# Nanobody design against an XRE-family transcriptional regulator

The target is a transcriptional regulator with an XRE-family HTH domain, from Nitrobacteraceae.

Target sequence: MAKEPRNSPRSVLARNVRRLRLERGYSQEELAAEAKTRQALVSKVEVSDANPTLDSLARLARALGVDLAELFDASRK

Starting nanobody, numbered sequentially like the target: QVQLVESGGGLVQVGGSLRLSCVVSGSFFSENWPGWYRQAPGKRREMVADINGKGREFYAGSVKGRFTISRDNAKKTSYLQMNNVKPEDTGVYYCRLLSGVTYWGQGTQVTVSS

Modelled complex:
Amino acid sequence: MAKEPRNSPRSVLARNVRRLRLERGYSQEELAAEAKTRQALVSKVEVSDANPTLDSLARLARALGVDLAELFDASRK
Amino acid sequence: QVQLVESGGGLVQVGGSLRLSCVVSGSFFSENWPGWYRQAPGKRREMVADINGKGREFYAGSVKGRFTISRDNAKKTSYLQMNNVKPEDTGVYYCRLLSGVTYWGQGTQVTVSS
């Protein structure tokens, strides 16, 4: 498995999902339940090891209270 | 077209209270996430509070216990009750609605003075 560059889509997604999840006070399992998905997907997303479907991304974004574009905002740490 | 109109901003003394309102038109309201963000000069716009379609409330740590978000679905309105305000609460407060995409109001200035 190739390591993702810092600003690759998977790396940006991982940082934003983790940041937003922690801001909301969710465990990975709680976020997965809210997004109607599996905890394993959230875990893989947060370590840059997932290629989620568009619909899965949309559900994650909504569960985190952001639009889909915010999941890919590279300017966030 | 979706339109968000904030009201209630202004000058408030340290320790005082202020209530912001945001009326939404042109969209369904009840299934969406209304919220409040703020921006101080030279800073990034930050989440203050929001409330999801299931009624779960979220707060920035800096306002928890002092601010309360609420919604009235019949009036398509969200409210931010600001109590015990501090100088760091000064900024432009933006109403936000998450409805597949993000809609923003024009902002209302809140200035906390001693």
């Amino acid at each position: 498995m190739a390591k993702e560059p810092r600003n690759s889509p998977r790396s940006v997604l991982a940082r934003n999902v983790r940041r937003l999840r922690l801001e909301r006070g969710y465990s990975q399992e709680e976020l997965a339940a809210e997004a109607k998905t599996r905890q394993a997907l959230v875990s893989k997303v947060e370590v840059s090891d997932a290629n989620p479907t568009l619909d899965s991304l949309a559900r994650l974004a909504r569960a985190l209270g952001v639009d889909l574009a915010e999941l890919f905002d590279a300017s966030r740490k | 077209q979706v339109q968000l109109v904030e009201s209630g901003g202004g000058l408030v003394q340290v320790g005082g209270s202020l209530r912001l309102s945001c009326v939404v038109s042109g969209s369904f309201f009840s299934e969406n996430w209304p919220g409040w963000y703020r921006q101080a000069p030279g800073k990034r716009r930050e989440m203050v509070a929001d409330i999801n379609g299931k009624g779960r409330e979220f707060y920035a740590g800096s306002v928890k216990g002092r601010f309360t978000i609420s919604r009235d679905n019949a009036k398509k309105t969200s409210y931010l009750q600001m109590n015990n305000v501090k100088p760091e609460d000064t900024g432009v407060y933006y109403c936000r609605l998450l409805s597949g995409v993000t809609y923003w109001g024009q902002g209302t200035q809140v200035t906390v003075s001693s």

All structures and binding effects described here are computed predictions, and none has been measured.

## 1. E31->D/K54->R

The mutant E31->D/K54->R is predicted to leave the stability of the complex about unchanged. In the binder's CDR1, residue 31 hydrogen-bonds through its backbone to target R62, whether it is E or D. In CDR2, R54 keeps the salt bridge that K54 makes with E34, on a target helix. Both swaps preserve charge and contacts, which probably explains the tie. The starting design remains the reference, the best design so far and the basis for the next mutant.

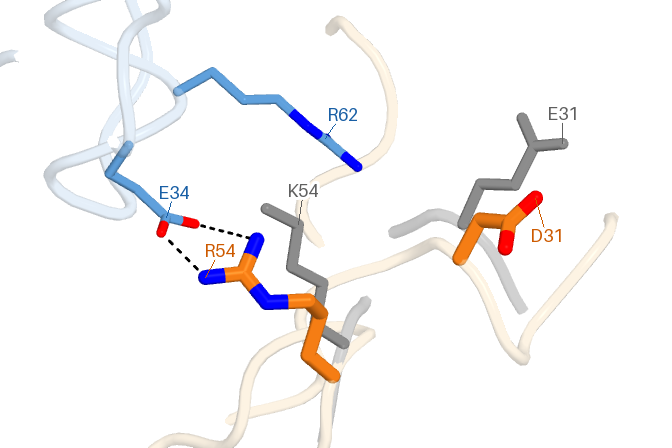
K54->R and E31->D with target E34 and R62, showing old side chains in gray, new ones in orange and target residues in blue. Each close-up shows one of several predicted models, with close polar atoms joined by dashes; the discussion ignores those that don't recur across predictions.

## 2. D50->N

D50->N is predicted to destabilize the complex severely. In the reference, D50 of CDR2 forms a salt bridge with R24 on a target helix, whereas the mutant has no reliable docking pose. Asparagine is close to aspartate in shape but lacks its charge. Losing that attraction may be costly in this binding arrangement, though one swap cannot show that the bridge is indispensable. D50 stays.

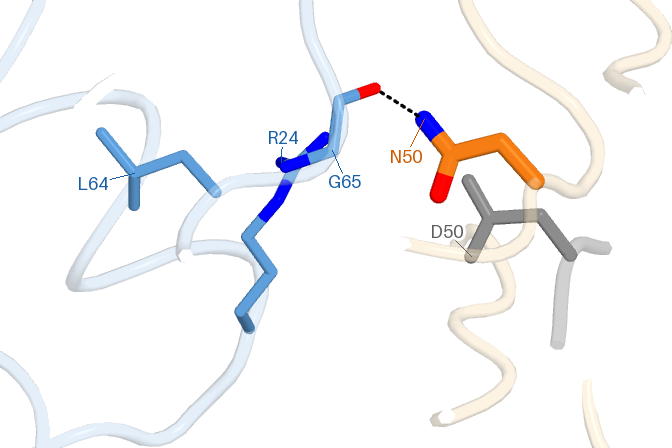
D50->N with target R24, L64 and G65.

## 3. F58->D/G100->K

Swapping F58->D/G100->K is expected to hurt a great deal. The ring of binder F58, in CDR2, lies against target R24 and Y26, while G100 in CDR3 only grazes target R62 and D67. The mutant cannot be placed with confidence. Aspartate offers little of the flat surface that suits arginine and tyrosine neighbors, and lysine adds bulk where there was no side chain. Either could be responsible, and neither is kept.

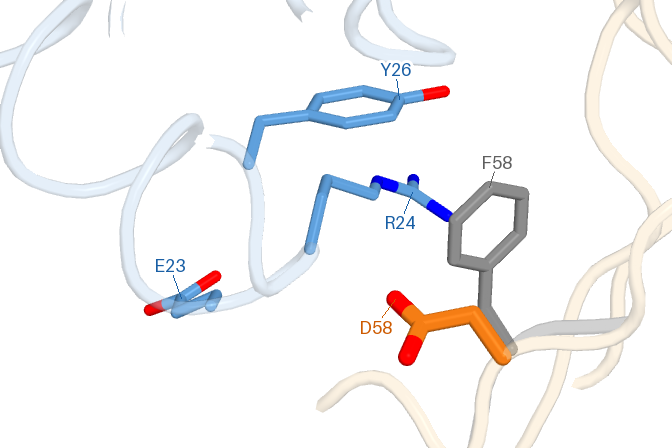
F58->D laid onto the reference pose, with target E23, R24 and Y26.

## 4. N32->D/T102->S

N32->D/T102->S is predicted to stabilize the complex. In CDR3, T102 hydrogen-bonds to D67 in a target loop; S102 keeps that interaction and adds a hydrogen bond through the backbone. Binder W33 also gains packing against target L64. Residue 32 in CDR1 only brushes target R62 before and after.

Serine retains the hydroxyl without threonine's methyl group, perhaps letting the chain settle closer, and D32 may benefit from the positive charge of R62. The credit cannot be divided between them. This mutant becomes the reference.

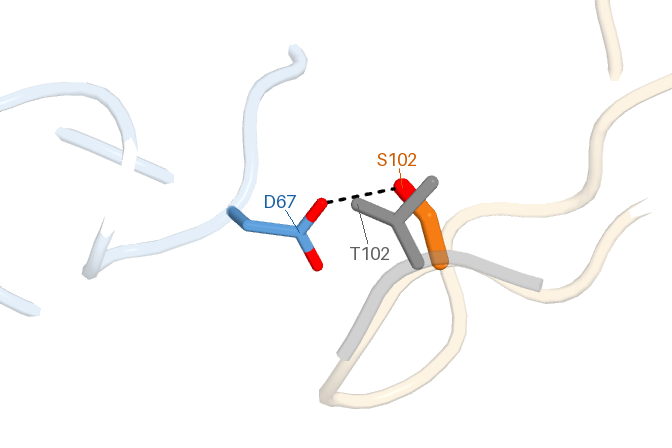
T102->S with target D67.

## 5. E31->W/F58->D/S102->N

A large destabilization is predicted for E31->W/F58->D/S102->N. The swaps fall on binder residues that hold target R62 (E31), R24 and Y26 (F58), and D67 (S102), and no dependable pose emerges. Tryptophan is much bulkier than glutamate, aspartate removes the ring at 58, and asparagine replaces a compact hydroxyl with an amide. F58->D recurs from mutant 3, which makes it a suspect without isolating it. The reference stands.

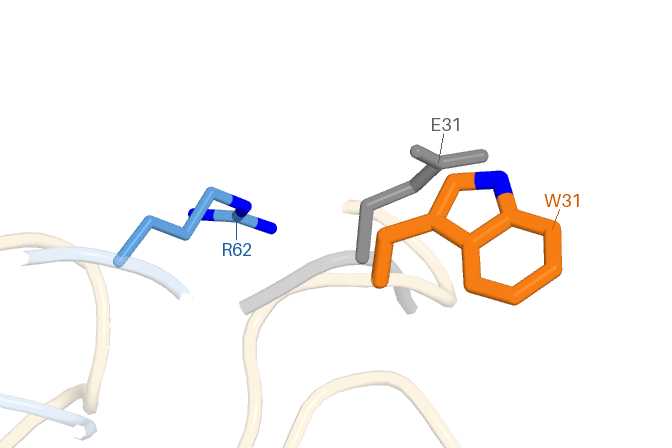
E31->W laid onto the reference pose, with target R62.

## 6. D32->E/L98->M

D32->E/L98->M is expected to hurt. In CDR3, M98 still covers the target loop G65, V66 and D67, as L98 does. The visible losses are in CDR1: E32 gives up the slight touch of D32 on target R62, and binder E31 and W33 both lose their hydrogen bonds to that residue. The longer acid may unsettle CDR1, although an indirect effect of the flexible methionine is also possible. Both swaps are dropped.

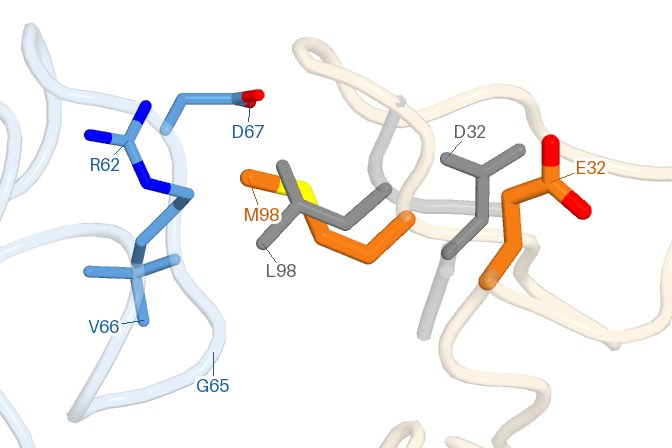
L98->M and D32->E with target R62, G65, V66 and D67.

## 7. D32->Y/L98->N/S102->H

The complex is predicted to be greatly destabilized by D32->Y/L98->N/S102->H. With no trustworthy pose, only the old contacts guide us. Binder L98 lays a nonpolar surface on the target's G65 to D67 loop, a role that polar asparagine should fill poorly. Rings also replace small side chains beside target R62 and D67, possibly crowding them. The reference is unchanged.

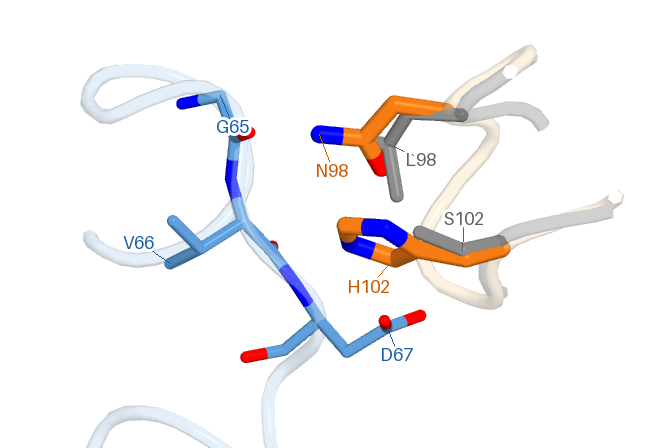
S102->H and L98->N laid onto the reference pose, with target G65, V66 and D67.

## 8. N52->T/V101->I/S102->Y

N52->T/V101->I/S102->Y is expected to hurt badly. Binder N52 in CDR2 has only a glancing contact with target E34, as V101 in CDR3 has with target D67. S102, by contrast, is hydrogen-bonded to D67. The mutant's placement is uncertain, but tyrosine is a plausible culprit because it holds its hydroxyl much farther from the backbone than serine does. None of these swaps is carried forward.

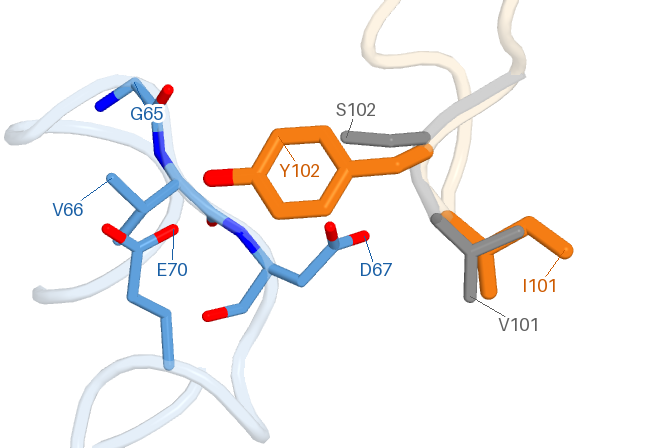
S102->Y and V101->I laid onto the reference pose, with target G65, V66, D67 and E70.

## 9. F58->E/R96->E/L98->V

For F58->E/R96->E/L98->V, the prediction is a far less stable complex. R96 in the binder's CDR3 hydrogen-bonds to the backbone of target G65, despite lying near the like charge of target R24. Glutamate would remove that repulsion, but it cannot donate a hydrogen bond to a backbone carbonyl. The other swaps remove the ring at 58 and shorten the side chain covering the target loop. No convincing pose is found, and the reference stays.

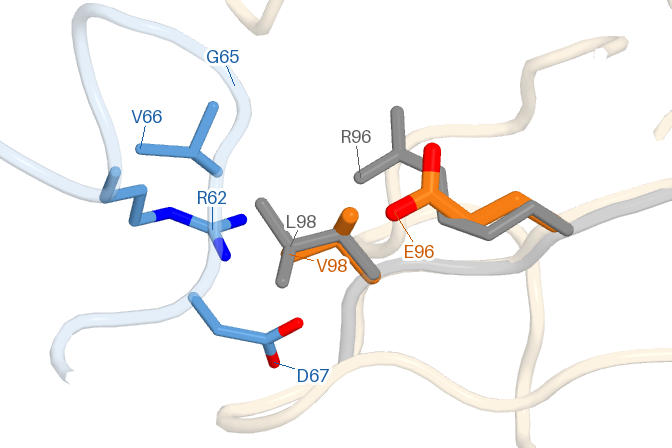
L98->V and R96->E laid onto the reference pose, with target R62, G65, V66 and D67.

## 10. F28->D

F28->D is expected neither to help nor to hurt appreciably. This CDR1 position makes no lasting contact with the target as either residue, which is probably why so drastic a chemical change is tolerated. The reference keeps F28.

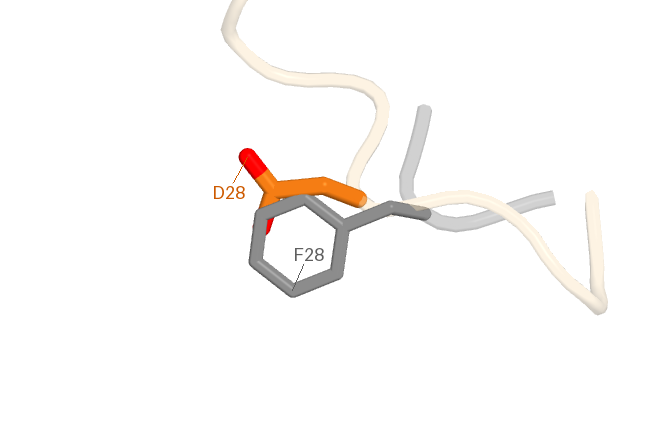
F28->D, with no target residue near enough to be drawn.

## 11. F58->E/G100->R

F58->E/G100->R is predicted to destabilize the complex strongly. On paper, binder E58 could pair with target R24, and R100 with target D67, which G100 just brushes. Yet the mutant has no well-defined pose. As in mutant 3, complementary charges apparently cannot make up for losing the ring, the glycine's compactness, or both. The swaps are discarded.

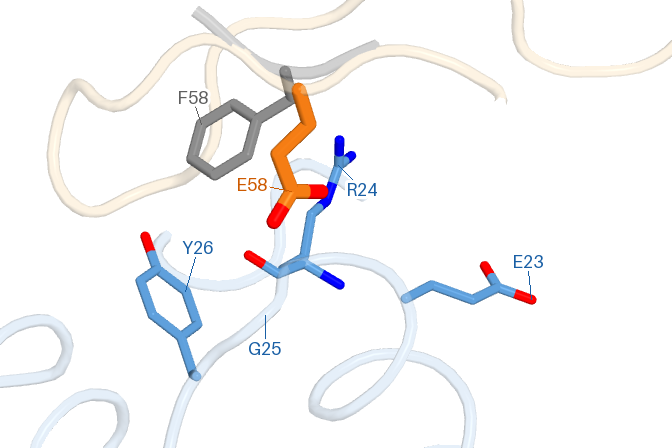
F58->E laid onto the reference pose, with target E23, R24, G25 and Y26.

## 12. F58->I/L98->N

The pair F58->I/L98->N is expected to hurt. Binder I58 still rests on target R24 and Y26, but N98 leaves the G65 to D67 loop for target R62, and the nanobody shifts. Binder Y37 now meets target G65, while N52 hydrogen-bonds to target Y26 and lies against E34. In exchange, binder E31 and W33 lose their hydrogen bonds to R62, and W33 comes off R24. The new contacts seem not to repay those losses, so the reference holds.

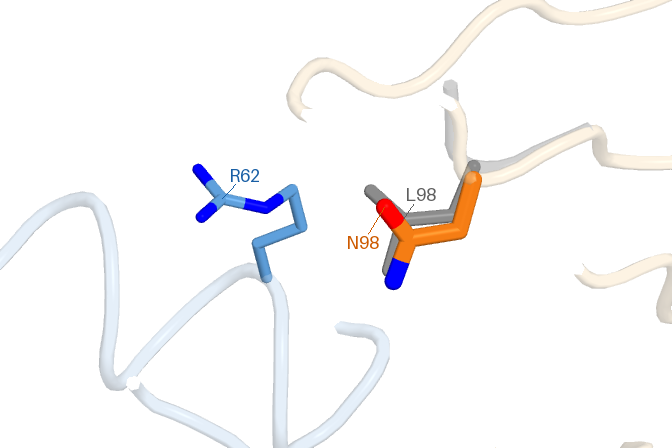
L98->N with target R62, the old binder laid onto the new pose.

## 13. F58->I/S102->T

F58->I/S102->T is predicted to destabilize the complex greatly. The binder's ring on target R24 and Y26 and its serine on D67 both give way to branched side chains, and no credible pose results. Each has been accommodated before, I58 in mutant 12 and T102 in the starting design. Two modest penalties may compound, but the contacts do not explain the size of the loss. Neither swap is adopted.

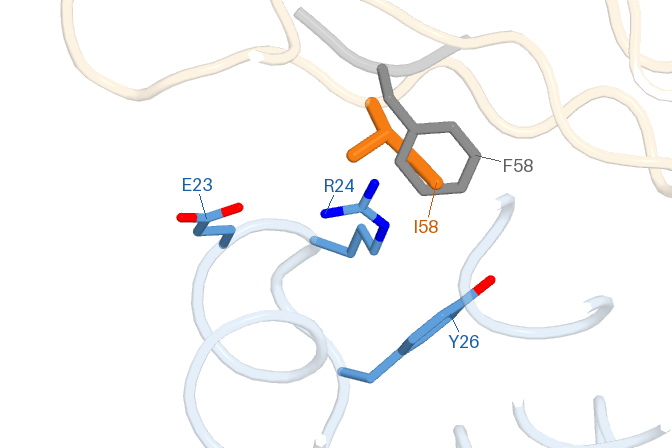
F58->I with target E23, R24 and Y26.

## 14. W33->F/S102->Q

W33->F/S102->Q is expected to hurt severely. W33 in CDR1 lies against target R24, L64 and G65 and hydrogen-bonds to the backbone of R62. Phenylalanine is smaller and lacks the indole NH, while glutamine at 102 may be too long to reproduce serine's fit with target D67. The mutant docks without confidence, leaving the cause unresolved and the reference in place.

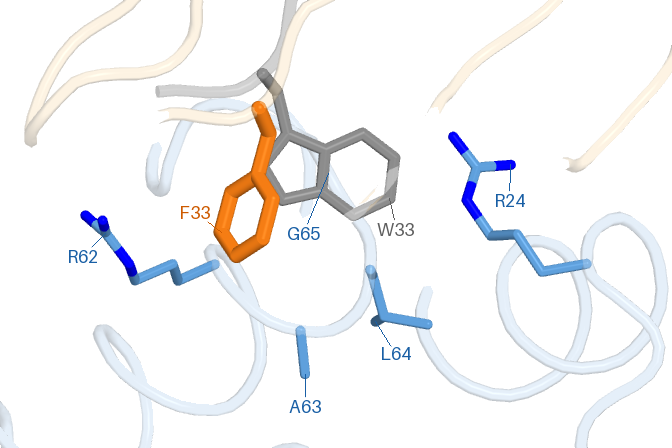
W33->F with target R24, R62, A63, L64 and G65.

## 15. D50->P

D50->P is predicted to stabilize the complex. Proline gives up the salt bridge and scarcely reaches target R24, and the nanobody repositions. Its framework joins in, with M47 resting on target E23 and R24, and the backbone of R45 hydrogen-bonding to target R76. Binder E31 and W33 lose their hydrogen bonds to target R62, and W33 leaves R24.

Both N50 and P50 are uncharged, so charge alone cannot explain this position. Proline may favor an alternative fit that asparagine does not. The mutant becomes the reference.

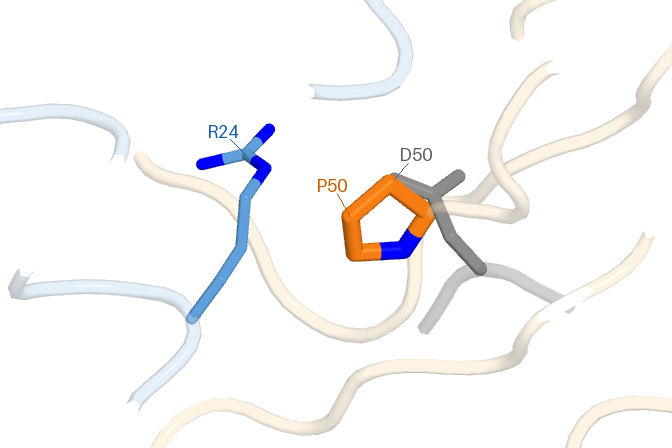
D50->P with target R24.

## 16. F28->D/P34->A/P50->D

F28->D/P34->A/P50->D is expected to help. The restored D50 forms its salt bridge with target R24 and now also packs against it. The pose shifts again: binder E31 and W33 regain their hydrogen bonds to target R62, W33 returns to R24, and the framework contacts of R45 and M47 disappear.

Binder positions 28 and 34, both in CDR1, have no stable target contact before or after. Yet they are the only differences from mutant 4, which this design surpasses. Since F28->D alone was neutral, P34->A may be relaxing the backbone beside W33, though it is never tested alone. This mutant is the new reference.

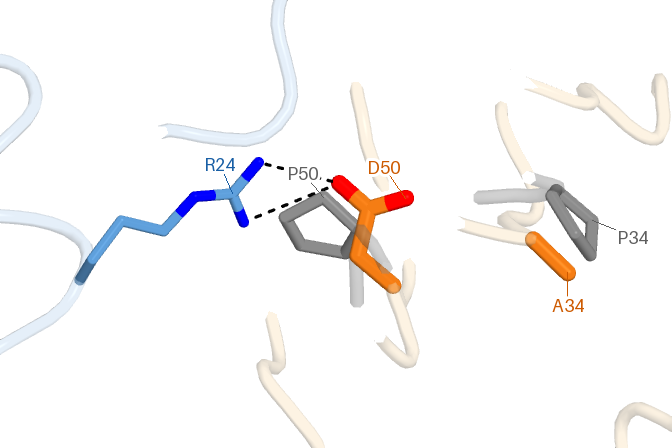
P50->D and P34->A with target R24.

## 17. W33->E/R96->H

A major loss of stability is predicted for W33->E/R96->H. Glutamate cannot supply the broad surface that binder W33 presents to target R24, L64 and G65, or donate its hydrogen bond to R62. Histidine may be too short to reach the G65 backbone as binder R96 does. No reliable pose is available to separate these explanations, and the reference is retained.

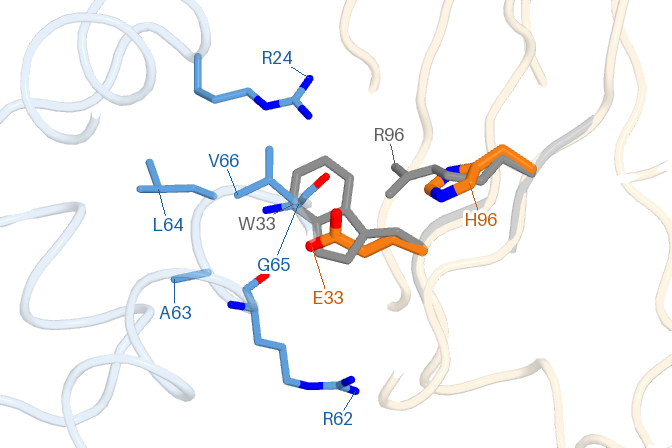
W33->E and R96->H laid onto the reference pose, with target R24, R62, A63, L64, G65 and V66.

## What the target wants from a binder

The best design is mutant 16, which carries F28->D/N32->D/P34->A/T102->S relative to the start and is predicted to form a far more stable complex, with a confidently modelled interface.

Final sequence: QVQLVESGGGLVQVGGSLRLSCVVSGSDFSEDWAGWYRQAPGKRREMVADINGKGREFYAGSVKGRFTISRDNAKKTSYLQMNNVKPEDTGVYYCRLLSGVSYWGQGTQVTVSS

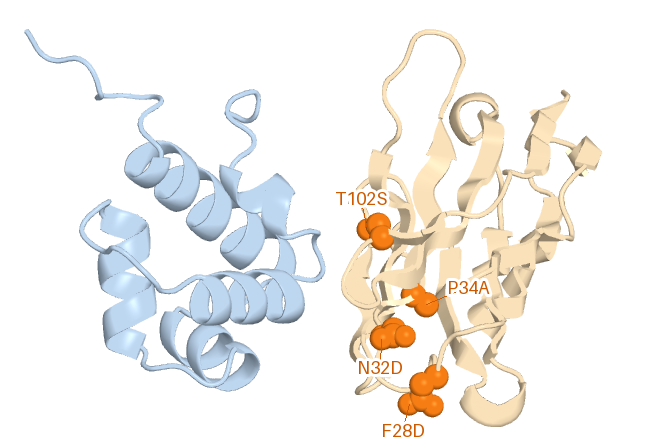
The whole final complex, with the target in pale blue, the binder in pale orange and side chains that differ from the start as orange spheres.

Around target R24 and Y26, the predictions favor binder W33 and F58 for broad aromatic packing, with R56 also against Y26. Aspartate at binder 50 pairs with R24, while proline works in a different pose. Target R62 takes hydrogen bonds from W33 and the backbone of binder 31, and target E34 pairs with either lysine or arginine at binder 54.

Along the target's G65 to D67 loop, the favored binder residues are a long hydrogen-bond donor at 96, a nonpolar leucine at 98 and a small serine at 102. The best design also has aspartate at 32 and alanine at 34, which may support the CDR1 contacts indirectly.

The predictions argue against asparagine at binder 50. They also discourage acids at 58, replacing W33 or R96, a polar residue at 98, long basic residues at 100 and anything larger than serine at 102, although these warnings all come from combined swaps.